Researcher: The target is an HMA domain-containing protein from Sulfolobus acidocaldarius: MDEFNKKEINNELRVMRFQVFDVECGNCVYKIKRALATLPDVVDINITPDFDNSKAVVILRYKGNLDKREIEEILKEISEESPYHEYKAVWES

The starting binder is a nanobody: DVQLVESGGGLVNPGGSLRLSCAASGRSISTYITGWFRQAPGKEREFVVAILNKVALNDAVSLEGRFTISRDNAKNTVYLQINSLRPEDTAVYYCASTPNLLSWPPPDPSDYDYWGQGTLVTVSS

Predicted complex (target, then binder):
């Protein structure tokens, strides 16, 4: 397979860091952590909340491939199932 | 359907350790949220910790490092390692499991479909 069409399982540990907005309490942190735990090969999730600013920093440790779009889709899904929150990822560039 | 059986409770001195087991039968719970609650005499049932895939789902109390959840999918079993036991940890410990991964509200007993009968942990004072 050529390089740009190939998605291989990578056993090497990788890290992804992003912010999530509309994080207001421990329930938000738990819901986000639970949803992210459904992602393939995620092995650790660290969420550092900043409730005063309704946000949190998320650090994911994972093996294999993980696309930012998968993160955005799962946050959208839990937002649609909650009447109180619209969780949105913001990426460092 | 799914039956959960806890074991490993007992009497332990302060500072001791126990490993509780939750053996599931009837159906694999490898893709379920499975966790532990505890209920001390005269108190409401309290969430301790749950696991989904490889990730522990904790609140702040569980993050103190004394409670470690793990699973062995080959044995269809979830474990709770309790270290540095204190008299305040005395309770009946219940295993609970659900296939509903995105339920709202947060780890509420009503979100869990299957429950064990409990195992008693007593920490001498």
């Amino acid at each position: 397979m050529d390089e740009f069409n190939k998605k291989e399982i990578n056993n090497e540990l990788r890290v992804m860091r992003f912010q999530v907005f509309d994080v207001e309490c421990g329930n938000c942190v738990y819901k986000i952590k639970r949803a992210l735990a459904t992602l393939p090969d995620v092995v650790d999730i660290n969420i550092t909340p900043d409730f005063d600013n309704s946000k949190a920093v998320v650090i994911l440790r994972y093996k294999g491939n993980l696309d930012k779009r998968e993160i955005e889709e799962i946050l959208k899904e839990i937002s649609e199932e909650s009447p109180y929150h619209e969780y949105k990822a913001v990426w460092e560039s | 359907d799914v039956q959960l059986v806890e074991s490993g409770g007992g009497l332990v001195n302060p500072g001791g350790s126990l490993r509780l087991s939750c053996a599931a039968s009837g159906r694999s719970i490898s893709t379920y949220i499975t966790g532990w609650f505890r209920q001390a005499p005269g108190k409401e049932r309290e969430f301790v910790v749950a696991i989904l895939n490889k990730v522990a789902l904790n609140d702040a109390v569980s993050l103190e490092g004394r409670f470690t959840i793990s699973r062995d999918n080959a044995k269809n079993t979830v474990y709770l390692q309790i270290n540095s036991l204190r008299p305040e940890d005395t309770a009946v410990y219940y295993c609970a499991s659900t296939p509903n991964l995105l339920s709202w509200p947060p780890p509420d007993p009503s979100d869990y479909d299957y429950w064990g009968q409990g195992t008693l942990v007593t920490v001498s004072s």

How does it sit on the target?

Modeller: The prediction gives it no reliable placement. Every structure and binding verdict here comes from computation rather than experiment. Numbering runs sequentially along each chain, without an antibody scheme, and each variant is compared with the template, the best design so far.

Researcher: How do L52P and L57K together, both in CDR2, affect recognition? Neither leucine has a known contact.

Modeller: Predicted recognition suffers. The variant also lacks a reliable placement, so contacts cannot explain the decline.

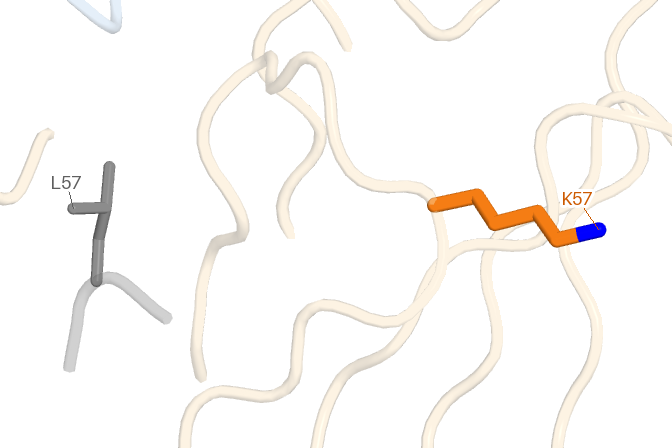
L57K, with the old binder overlaid on the new pose and no target residue near enough to draw; close-ups show old side chains gray, new ones orange and target residues blue. Only one of the repeated predictions is pictured each time, with dashes for its possible hydrogen bonds; a bond that most other predictions lack is treated as absent in the text.

Researcher: Does L52P alone make a better binder?

Modeller: No, a worse one in the prediction, again without a dependable pose. Proline restricts the backbone and removes its amide hydrogen, which may not suit this loop.

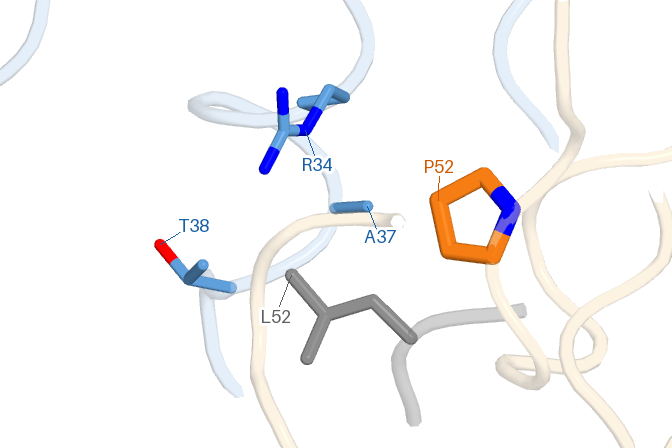
L52P with target Arg34, Ala37 and Thr38.

Researcher: Would K54T in CDR2 with P105K in CDR3 be worth keeping? Neither original residue has an assignable partner.

Modeller: Yes, predicted binding improves greatly, and this becomes the template. A pose emerges, with Thr54 hydrogen-bonding to the backbone of target Val43, and Lys105 only grazing target Tyr30, Lys31 and Arg34. Threonine's short polar side chain plausibly suits an exposed strand, but neither mutation can take sole credit.

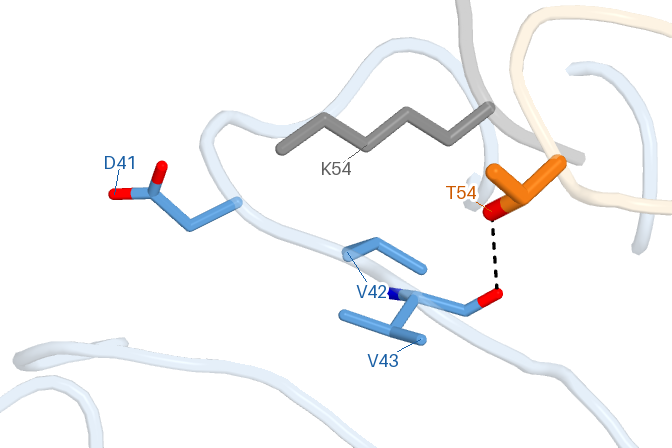
K54T with target Asp41, Val42 and Val43.

Researcher: Binder Asp59 rests against target Gly26. What does D59T do to recognition?

Modeller: Modelled recognition suffers badly. Thr59 only brushes target Tyr30. Binder Trp104 gains a hydrogen bond to target Glu81, but binder Phe47 leaves target Tyr30, and binder Ala60 leaves target Val29 and Pro49. Aspartate may help seat the neighbouring framework.

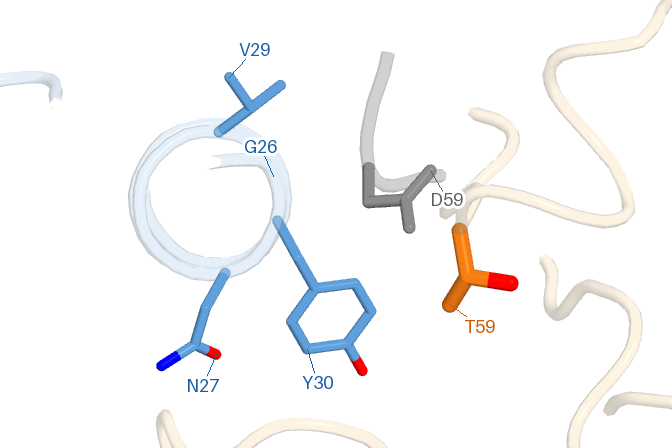
D59T with target Gly26, Asn27, Val29 and Tyr30.

Researcher: Binder Asn58 hydrogen-bonds to target Lys33. Does N58D make a better binder?

Modeller: Yes, the prediction says it does, and the mutation joins the template. Asp58 forms a salt bridge with that lysine. Adding a complementary charge at nearly the same size apparently outweighs binder Ala60 losing touch with target Val29.

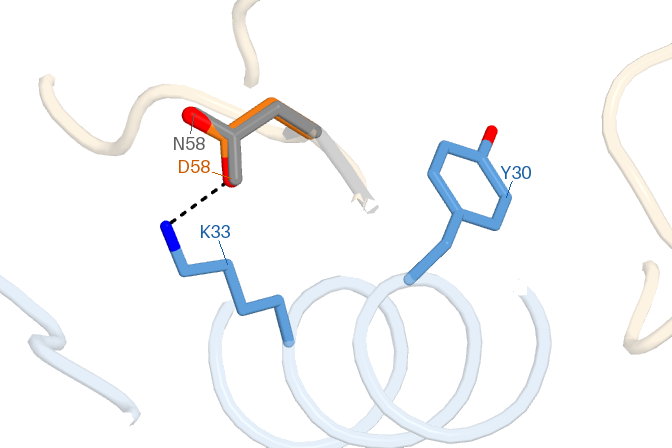
N58D with target Tyr30 and Lys33.

Researcher: In CDR3, Leu101 skims target Arg34 and Thr38, while Ser103's backbone hydrogen-bonds to that arginine. Would L101V with S103T be worth keeping?

Modeller: No, predicted binding declines sharply. Val101 stays marginal, and Thr103 has no lasting contact. Binder Ile33 and Asn100 lose target Arg34, and binder Leu57 loses target Tyr30. New contacts appear, including a backbone hydrogen bond from binder Leu102 to that arginine, but seem not to compensate. Both replacements branch near the backbone and could reshape the loop.

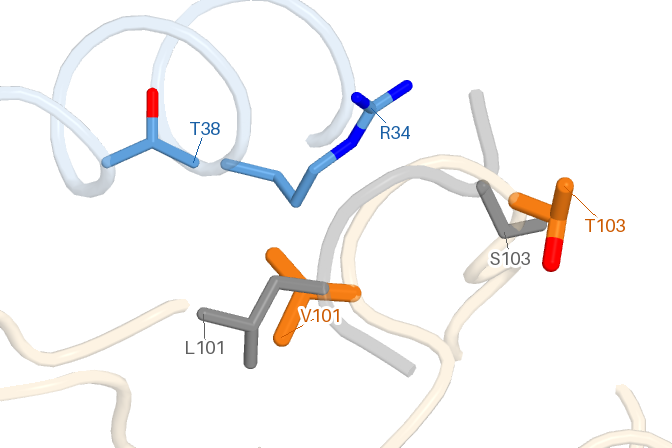
L101V and S103T with target Arg34 and Thr38.

Researcher: Ile33 in CDR1 also lies against target Arg34. How does pairing I33L with S103T affect recognition?

Modeller: Computed recognition suffers heavily. Yet Leu33 still meets the arginine, and Thr103 keeps the backbone bond and adds packing, so the contacts don't explain it. S103T is common to both pairs, which makes it suspect without isolating it.

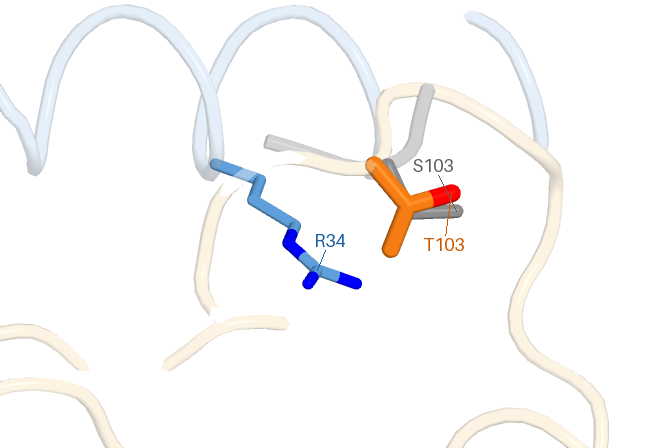
S103T with target Arg34.

Researcher: Binder Thr54 bonds to the backbone of target Val43. Does T54Y make a better binder?

Modeller: No, it is predicted to be worse. Tyr54 hardly reaches the valine, although binder Asn53 gains a hydrogen bond to the backbone of target Ala37. Tyrosine's hydroxyl probably sits too far out to replace threonine's.

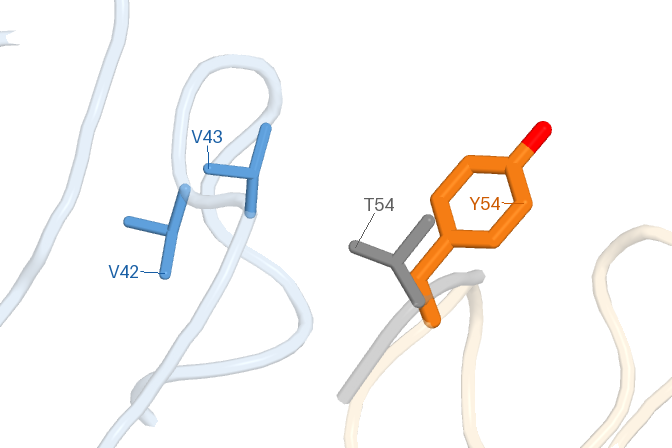
T54Y with target Val42 and Val43.

Researcher: Pro107 in CDR3 sits against target Tyr30. Would P107Y be worth keeping?

Modeller: No, expected binding falls steeply, and the pose becomes unreliable. Proline may provide both a compact surface for the aromatic ring and a constraint on the loop's shape.

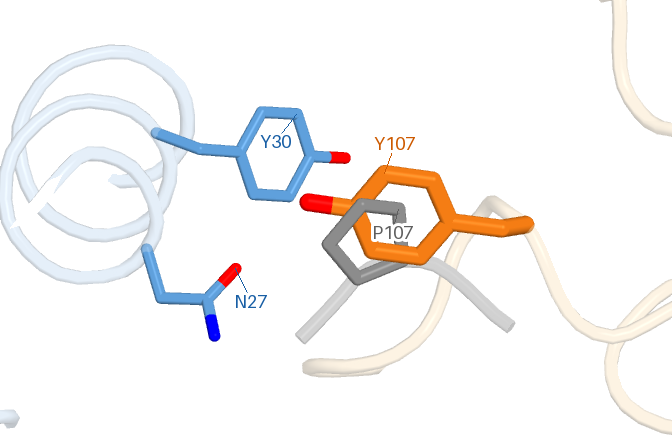
P107Y with target Asn27 and Tyr30.

Researcher: What happens to recognition with T54R and P107K, replacing the residues that meet target Val43 and Tyr30?

Modeller: Predicted recognition drops a long way. Arg54 lies against the valine and forms a salt bridge with target Asp41, but Lys107 finds no stable partner. Binder Asn53 and Pro106 gain contacts, while binder Leu52, Leu57 and Asp59 lose target Thr38, Tyr30 and Gly26, respectively. One new charge pair apparently cannot offset the wider disruption.

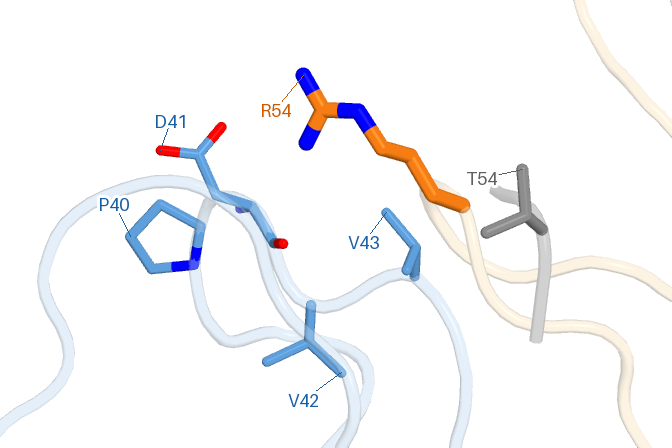
T54R with target Pro40, Asp41, Val42 and Val43.

Researcher: Asn100 in CDR3 hydrogen-bonds through its backbone to target Arg34. Does N100D make a better binder?

Modeller: No, it is essentially no different in the prediction, so the template keeps asparagine. Asp100 makes the same bond and gains no salt bridge. The side chain probably matters little to a contact made by the main chain.

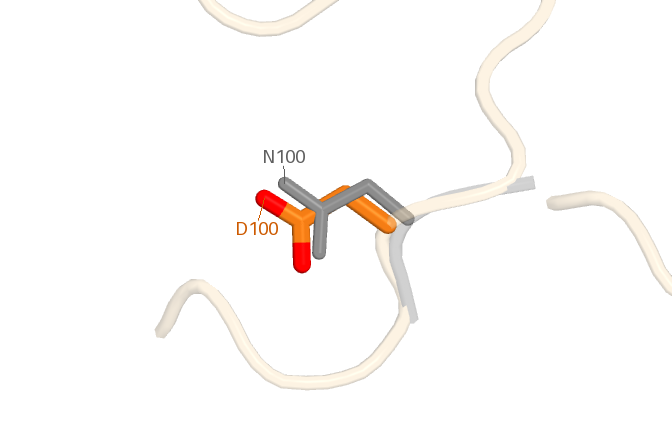
N100D, with no target residue near enough to draw.

Researcher: Binder Leu52 nestles against target Ala37 and Thr38. Would L52I be worth keeping?

Modeller: No, modelled binding declines. Ile52 retains the alanine but loses the threonine. The two side chains are equally large, so leucine's more distant branch point probably lets it cover both.

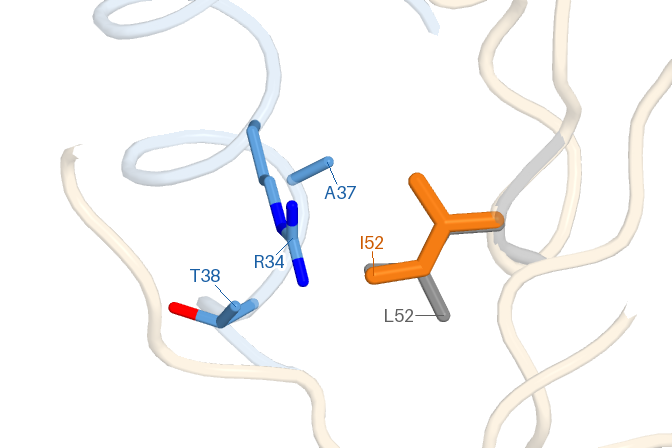
L52I with target Arg34, Ala37 and Thr38.

Researcher: Binder Asp58 pairs with target Lys33, and binder Leu101 lightly touches target Arg34 and Thr38. How does D58Y with L101I affect recognition?

Modeller: Predicted recognition suffers severely, with no trustworthy pose left. Tyrosine cannot supply the salt bridge, a plausible cause, but L101I may contribute too.

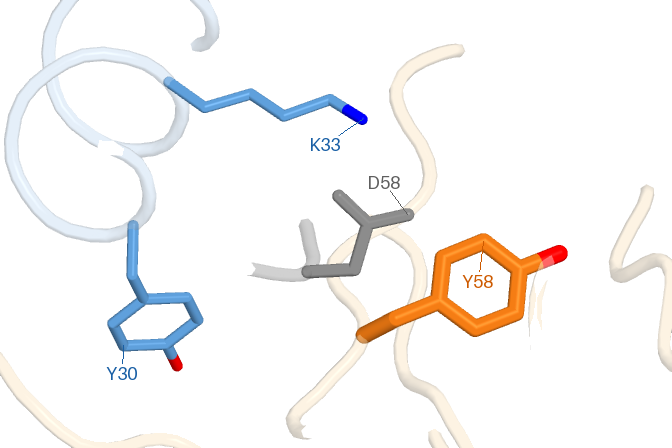
D58Y with target Tyr30 and Lys33.

Researcher: Binder Val55 fits against target Ala37 and Ile45. Does V55Y make a better binder when combined with L101F, at that lightly touching leucine?

Modeller: No, a much worse one by the prediction, with no settled placement. Tyrosine may crowd the space between the target's helix and strand, though its effect cannot be separated from phenylalanine's.

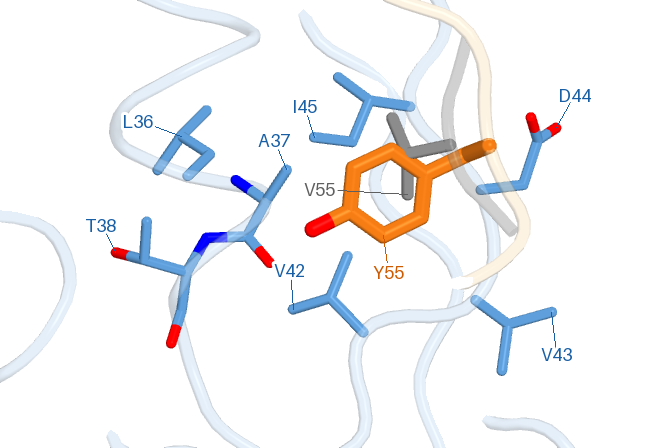
V55Y overlaid on the earlier design's pose, with target residues including Ala37, Val43 and Ile45.

Researcher: Would L52R be worth keeping, given the leucine's contacts with target Ala37 and Thr38?

Modeller: No, computed binding declines greatly, and the pose is uncertain. A long, charged side chain probably fits this small, uncharged patch poorly, especially near target Arg34.

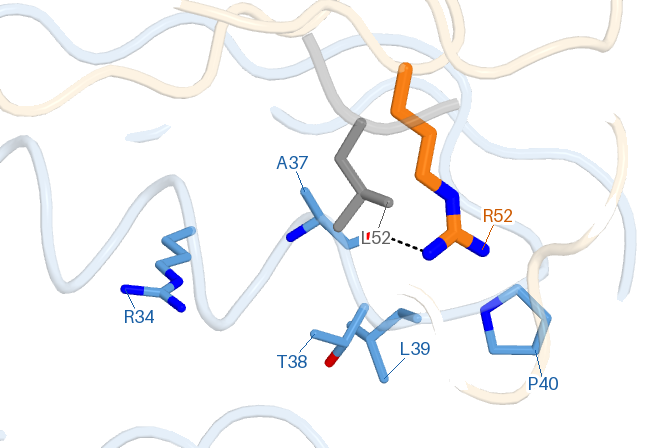
L52R with target Arg34, Ala37, Thr38, Leu39 and Pro40.

Researcher: How does T54R alone affect recognition, replacing the threonine bonded to target Val43?

Modeller: Predicted recognition suffers. Arg54 just brushes the valine and makes no salt bridge this time, while binder Asn53 bonds to the backbone of target Ala37. Like tyrosine, arginine seems too long to reproduce threonine's bond. The decline is milder than with P107K included, suggesting that mutation does harm of its own.

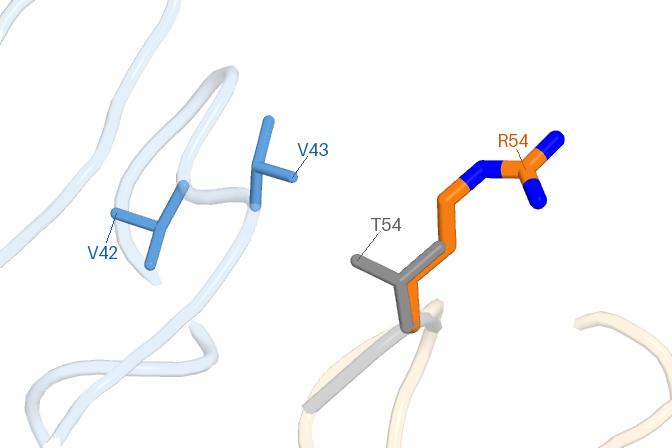
T54R with target Val42 and Val43.

Researcher: Which design comes out best overall?

Modeller: The one carrying K54T, N58D and P105K: DVQLVESGGGLVNPGGSLRLSCAASGRSISTYITGWFRQAPGKEREFVVAILNTVALDDAVSLEGRFTISRDNAKNTVYLQINSLRPEDTAVYYCASTPNLLSWKPPDPSDYDYWGQGTLVTVSS

It is predicted to bind far better than the start, with moderate confidence in its interface.

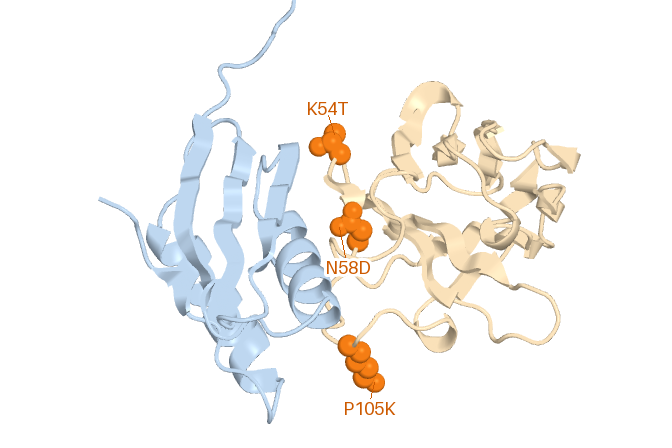
The final complex, with the target pale blue, the binder pale orange and side chains that differ from the start as orange spheres.

Researcher: What does this target want from a binder?

Modeller: The predictions favor covering the helix that bears target Tyr30, Lys33 and Arg34, along with the neighbouring strand. In CDR2, they favor leucine at 52 against target Ala37 and Thr38, short polar threonine at 54 for the backbone of target Val43, aspartate at 58 opposite target Lys33, and aspartate at 59 beside target Gly26. Binder Val55 and Leu57 add hydrophobic packing, though neither is varied alone.

Target Arg34 receives backbone hydrogen bonds from binder positions 100 and 103, with asparagine or aspartate serving at 100. It also packs with binder Ile33 and Trp104, the latter reaching target Ala35, Ile78 and Glu81. Target Tyr30 is covered by binder Phe47, Leu57 and Pro107, where the compact proline is preferred.

The predictions argue against long side chains at 54, proline, isoleucine or arginine at 52, and replacing Pro107. Mutations at 101 and 103 deserve caution, although they appear only in pairs. Even a conservative swap can cost the fit, and a new contact helps little if the surrounding ones come loose.